The target was Activator of Hsp90 ATPase homologue 1/2-like C-terminal domain-containing protein.

Target sequence: MSEASVQVTVSALVRAPVESAWEHWTTPASITQWNAASDDWHTTKATNDLQVGGQFSSTMAAKDDSASFEFSGTYTAVEPLKRIEYVLDDHRRVSITFTASSDAETLIEETFDTEATHTVEQQRSGWQAIMDNYKKFTEAQQ

Starting minibinder sequence: MNFKKLIEVAKKDPKILKKYKKLIKYELKSEELEKKNGGDVDPDYLDDFPPPSSFYFEFYLQQASIKELEKALKELEEVEKELNQ

Predicted structure:
């Protein structure tokens, strides 16, 4: 079938039960801990109305106070412990699936629409770095 | 969208000023190439503007219009002139 836009998948195998992986992906207090891809940025606030039509928002801020922005979107699918889908404010689609590979291990796959002004590899690297922070945080909570 | 805080931080350190000018110039070039090419940007067209290392600054700058980015660049250039006086 024709490819309308390039999509990229990043993933992590997380040593946590699917319930814990889901909880830490969706809880604002957890999101502020893991949602930073670099030493020079952090998330200072998160909100999450986890239902179809609900909105999430994370305030992303440079640690030197030079910049901040909202990373936000609207949910289009929520299947507890299995799948989340949303559209970003710029209309790019994101899908996340949770697959329990055992009672103590969960595969997380995140697929997103790429934007056209940066290379696919730049985008993959950034999204994967955030996923890796999530994995590290979630495993530390076990 | 405004860049007051970014400009204030840049005033404190010429190395930071240079960094922020480079980031904004790169974003403006990327946006210009995207418009001309109707979408996908071949990284070879950006050879003279290496991508910045900071994912979040790239994502932050993408939130701004071209006009806002041009205004910020002009303000940073004015700061640079004042620092050189």

Nothing was measured in the laboratory; every structure and every effect on the interface came from computational prediction.

In the first design, Ile16→Lys improved the modelled interface and was carried forward. The isoleucine, in the binder's second helix, had made no steady contact with the target, whereas lysine formed a salt bridge with target Asp64. A long, positively charged side chain probably suited this acidic loop.

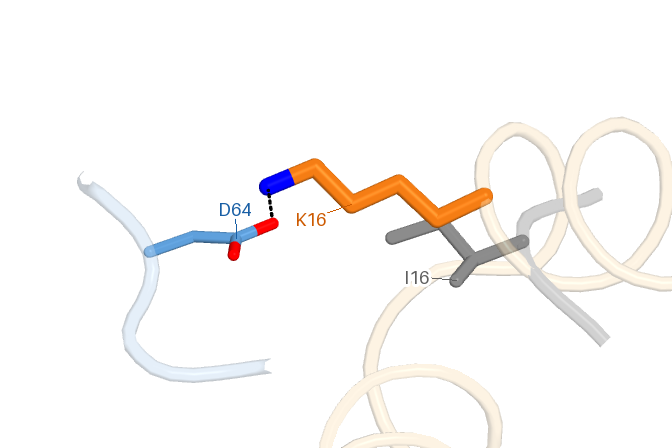
Ile16→Lys beside target Asp64, with the old side chain in gray, the new one in orange and the target in blue. Throughout, dashed lines are the polar contacts of just the one model drawn; the discussion ignores those that don't recur across predictions.

With Asp40→Tyr/Phe59→Gln, the modelled interface improved, and both mutations were kept. Binder loop position 40, previously without a steady partner, now packed against target Val6, Thr114, Glu115, Ala116 and Val120 and hydrogen-bonded to Thr114. In the third helix, Gln59 retained the phenylalanine's contact with target Phe69 but not Phe71. The gain could not be assigned to either mutation alone.

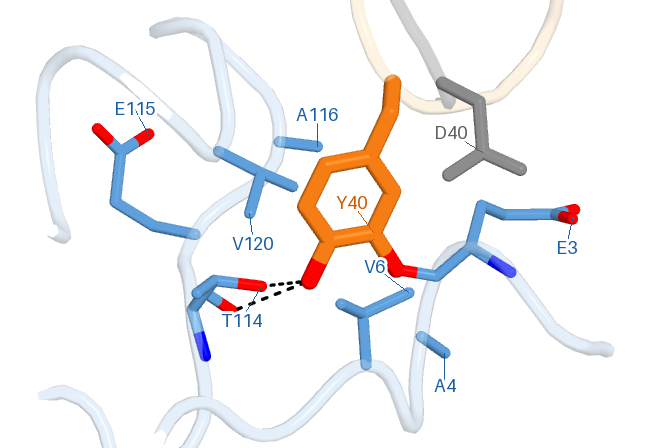
Asp40→Tyr among target Val6, Thr114, Glu115, Ala116 and Val120.

Tyr60→Asn made the modelled interface deteriorate sharply and was discarded. The tyrosine, in the binder's third helix, had lain against target Trp41, Ala67, Ser68 and Phe69; with asparagine, the binder could not be placed reliably. A small polar amide presumably could not replace an aromatic ring on this largely hydrophobic patch.

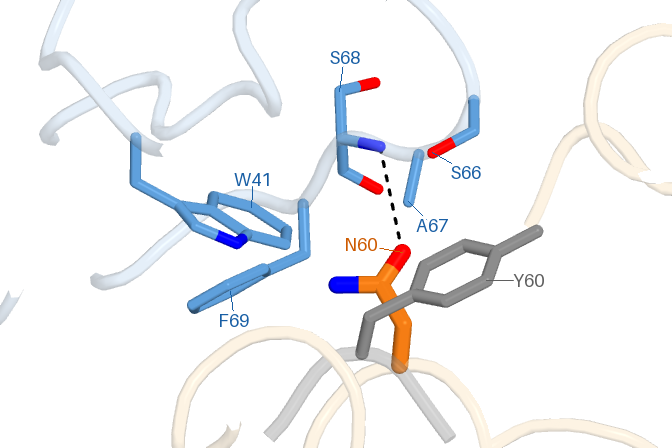
Tyr60→Asn with target Trp41, Ala67, Ser68 and Phe69.

Lys16→His/Tyr40→Phe caused the modelled interface to deteriorate relative to the best design so far. His16 only grazed target Asp64, and Phe40 kept just a marginal contact with target Ala116. Histidine is shorter than lysine and mostly uncharged, so the lost salt bridge was a plausible cause, although the two mutations were not separated.

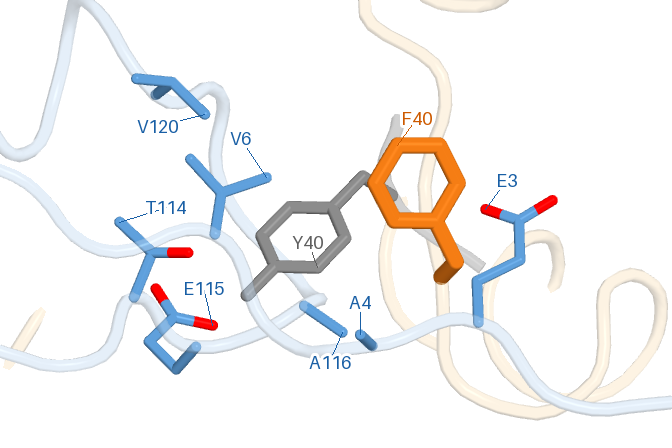
Tyr40→Phe near target Val6, Thr114, Ala116 and Val120.

The modelled interface deteriorated with Phe49→Leu/Phe55→Arg, and neither was retained. In the binder's loop, Leu49 hardly reached target Thr119, against which phenylalanine had rested. In the third helix, Phe55 had covered target Gly126, Trp127 and Ile130, but arginine met only Gly126. Either loss of aromatic packing could have contributed.

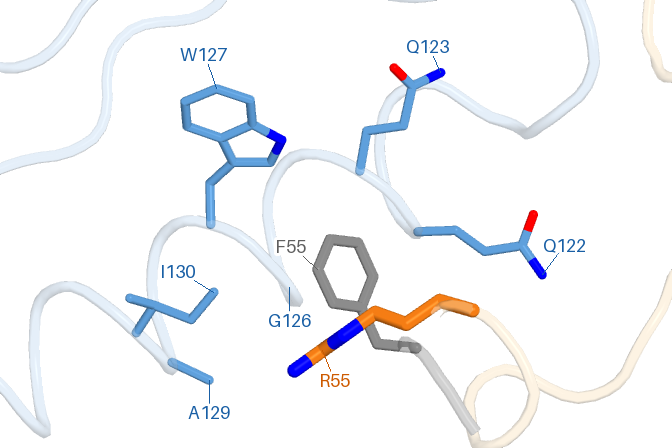
Phe55→Arg facing target Gly126, Trp127 and Ile130.

Tyr40→Met left the modelled interface essentially unchanged, so tyrosine stayed. Methionine merely brushed target Ala116, giving up the ring's broad packing and the hydrogen bonds to target Thr114. Those contacts apparently mattered less than their extent suggested, which hinted that the accompanying mutations at binder positions 59 and 16 had contributed to the earlier paired results.

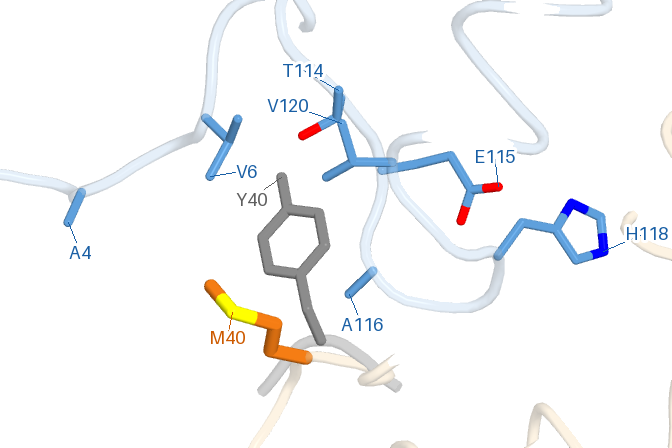
Tyr40→Met beside target Val6, Thr114, Ala116 and Val120.

Under Val9→Ile/Gln63→Ser, the modelled interface deteriorated severely. Ile9, in the binder's first helix, touched target Asp64 as well as Ser66, but binder Lys5 lost its packing on Ser66 and Leu6 its backbone hydrogen bond there. In the third helix, Ser63 lacked the glutamine's contact with target Phe69. Crowding at one site, lost reach at the other, or both may have been responsible.

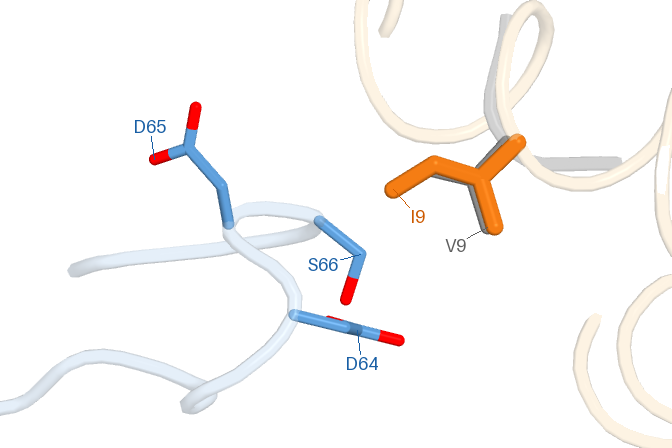
Val9→Ile against target Asp64, Asp65 and Ser66.

Val9→Lys/Glu34→Tyr led the modelled interface to deteriorate and was set aside. Lys9 added a hydrogen bond to the backbone of target Asp64, while Tyr34, in the second helix, lay against target Ala116 and Thr117 as glutamate had. However, binder Leu6 and Tyr20 lost their hydrogen bonds to target Ser66, again suggesting that a larger residue at position 9 disturbed its neighbours.

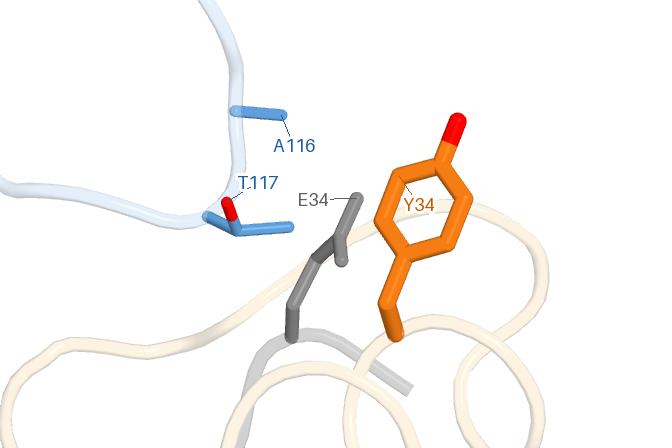
Glu34→Tyr with target Ala116 and Thr117.

The modelled interface held steady with Gln62→Tyr, which was not adopted. The glutamine, in the binder's third helix, had hydrogen-bonded to target Glu115, Thr117 and His118, and tyrosine packed against the same residues instead. The ring's surface may have roughly compensated for the lost polar bonds.

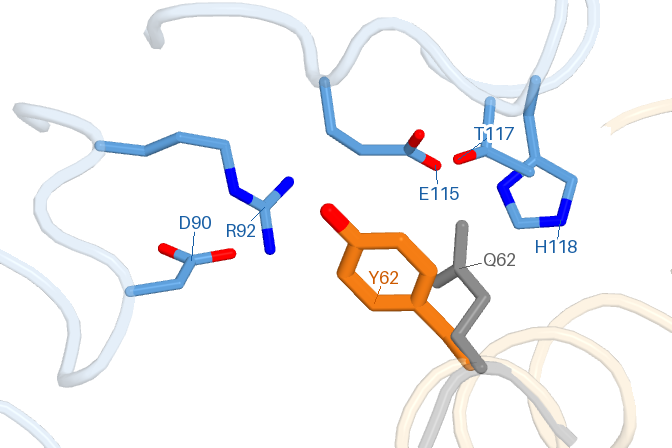
Gln62→Tyr near target Glu115, Thr117 and His118.

Tyr56→Phe improved the modelled interface and joined the best design so far. This third-helix residue gave up a hydrogen bond to target Asn35, yet kept its packing against target Trp41, Met60, Phe69 and Ile130 and extended it to Asn35, Ala36 and Ala37. The backbone of binder Ser53 also gained a hydrogen bond to target Ser38. Removing the hydroxyl probably let the ring settle more comfortably into a mainly hydrophobic pocket.

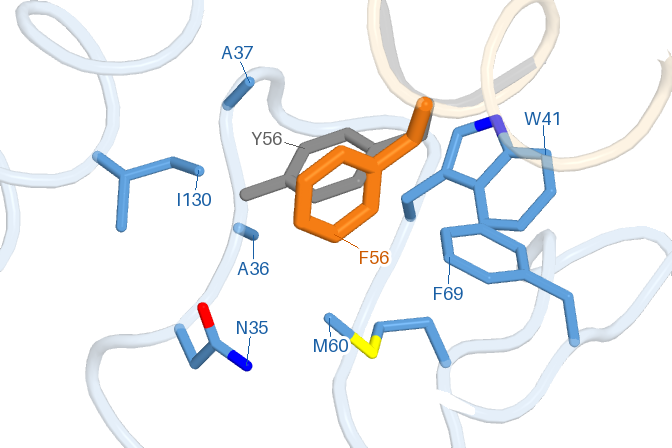
Tyr56→Phe among target Asn35, Trp41, Met60, Phe69 and Ile130.

After Pro52→Val/Glu58→Met, the modelled interface improved, and the pair was carried forward. Val52, in the binder's loop, packed against target Ser125, which proline had scarcely reached. Met58, in the third helix, lost the glutamate's hydrogen bond to target Gln122 and most of its contact with target His118. Closer packing, a less constrained backbone or removal of a negative charge might each have helped.

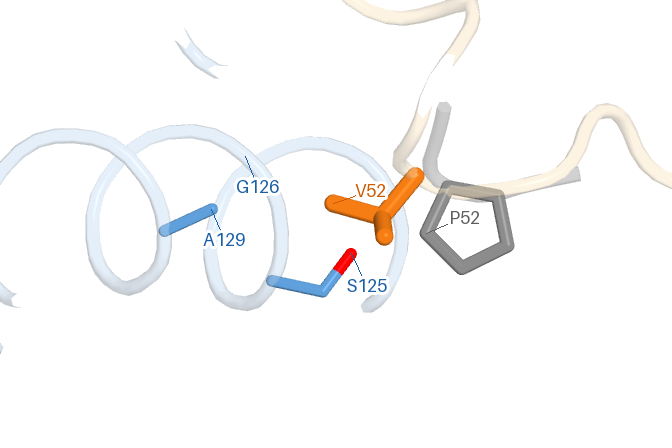
Pro52→Val beside target Ser125, Gly126 and Ala129.

Gln59→Thr made no appreciable difference to the modelled interface, and glutamine remained. Both side chains rested against target Phe69, so a smaller polar residue seemed sufficient at this binder position.

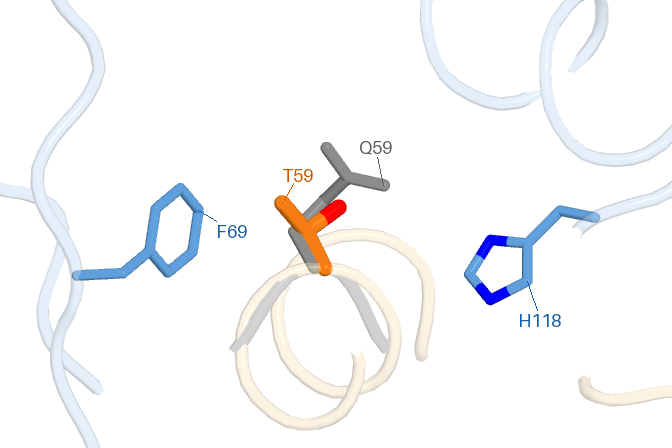
Gln59→Thr with target Phe69 and His118.

With Leu46→Ser, the modelled interface deteriorated. The leucine, in the binder's loop, had only skimmed target Thr119, and serine had no lasting contact, so direct interactions explained little. Binder Ser30 and Tyr40 also lost contacts, and the leucine may have helped to shape the loop.

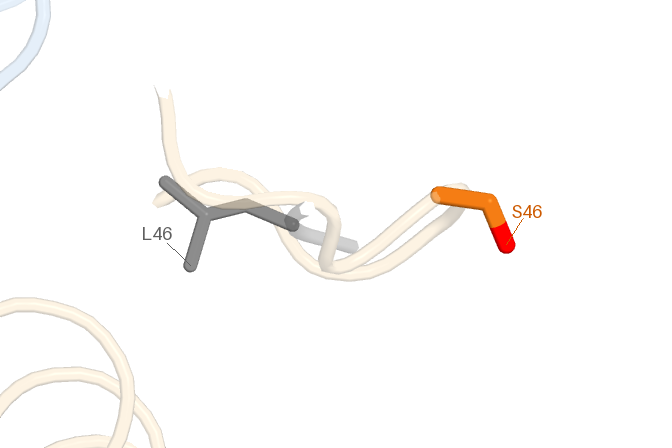
Leu46→Ser, with the old binder laid onto the new pose and no target residue close enough to draw.

Glu34→Met caused the modelled interface to deteriorate and was dropped. Methionine packed against target Ala116 and Thr117 just as glutamate had, leaving no clear local explanation. Binder Tyr40 lost contacts with target Val6 and the Thr114 backbone, but its earlier replacement by methionine had shown that such losses could be tolerated.

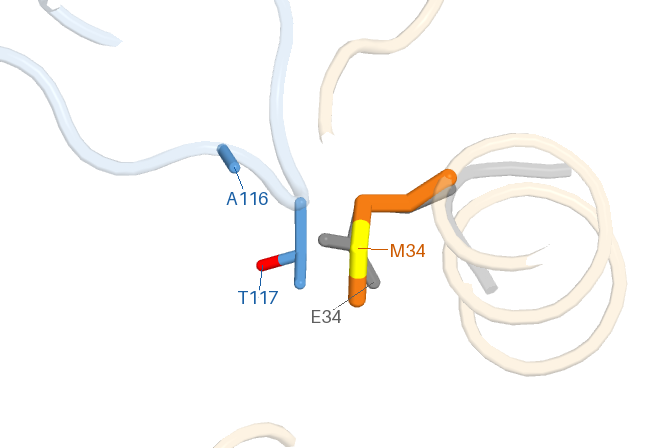
Glu34→Met against target Ala116 and Thr117.

The modelled interface deteriorated on introducing Lys19→Asn. The lysine, in the binder's second helix, had formed a salt bridge with target Asp40, whereas asparagine found no steady partner. It probably lacked both the charge and the reach that this acidic site favored.

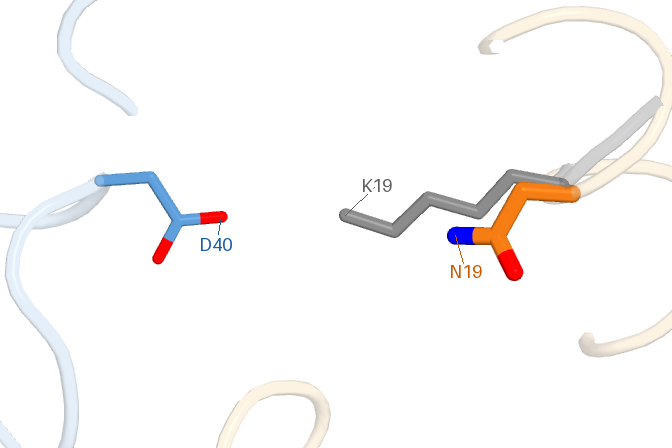
Lys19→Asn near target Asp40.

In the design carrying Gly39→Met/Gln62→Leu, the modelled interface deteriorated. Met39, in the binder's loop, packed against target Ala116, but nearby binder Val41 lost its backbone hydrogen bond to that residue. Leu62 replaced hydrogen bonds to target Glu115 and Thr117 with packing. Because tyrosine had made a similar exchange without penalty, loss of the flexible glycine was a plausible, though unisolated, cause.

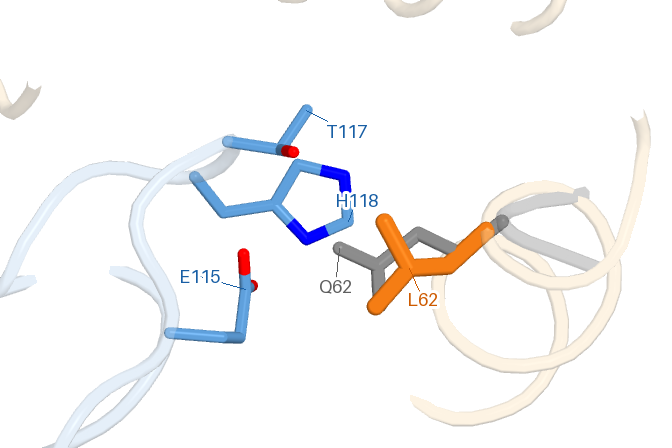
Gln62→Leu beside target Glu115, Thr117 and His118.

Val9→Phe/Tyr60→Glu made the modelled interface deteriorate greatly, and no dependable arrangement of the complex emerged. Binder Val9 had rested on target Ser66, and Tyr60 on target Ala67 and Ser68. Losing the tyrosine ring may have been enough, as with asparagine, although added bulk at position 9 could also have contributed.

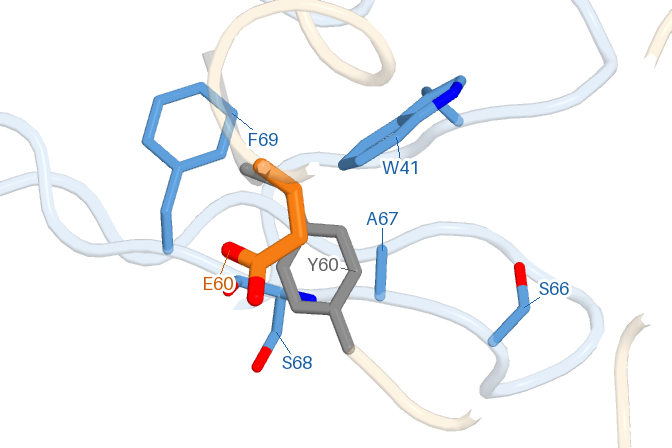
Tyr60→Glu with target Trp41, Ser66, Ala67, Ser68 and Phe69.

The best design overall carried Ile16→Lys/Asp40→Tyr/Pro52→Val/Tyr56→Phe/Glu58→Met/Phe59→Gln. Its modelled interface was confidently predicted and greatly improved over that of the starting design.

Final sequence: MNFKKLIEVAKKDPKKLKKYKKLIKYELKSEELEKKNGGYVDPDYLDDFPPVSSFFFMQYLQQASIKELEKALKELEEVEKELNQ

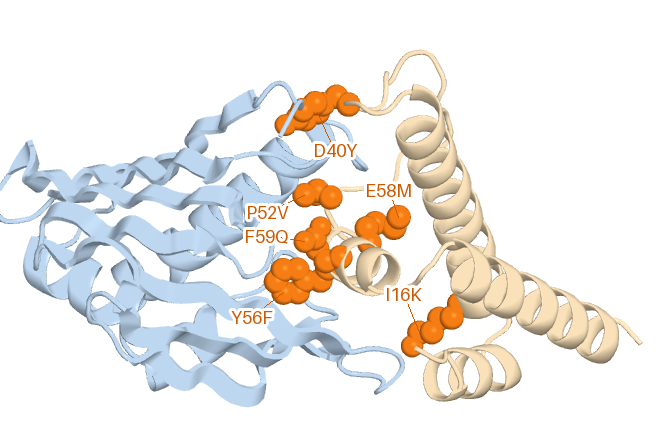
The whole final complex, with the target in pale blue, the binder in pale orange and side chains that differ from the start as orange spheres.

Taken together, the predictions favored an aromatic core on the binder's third helix: Phe55 against the target helix around Trp127, phenylalanine rather than tyrosine at position 56 beside target Trp41 and Met60, and Tyr60 over target Ala67 and Ser68. Around this core they favored lysines at binder positions 16 and 19, paired with target Asp64 and Asp40. Val52 and Met58 were supported only as a pair, while binder positions 40, 59 and 62 tolerated methionine, threonine and tyrosine, respectively.

The predictions argued most clearly against a small polar residue at binder position 60, and also against Asn19, Met34 and Ser46. Evidence from paired mutations further suggested keeping binder Val9, Gly39, Phe49 and Gln63, and avoiding added bulk near the backbone hydrogen bonds that joined binder Leu6 to target Ser66 and binder Val41 to target Ala116.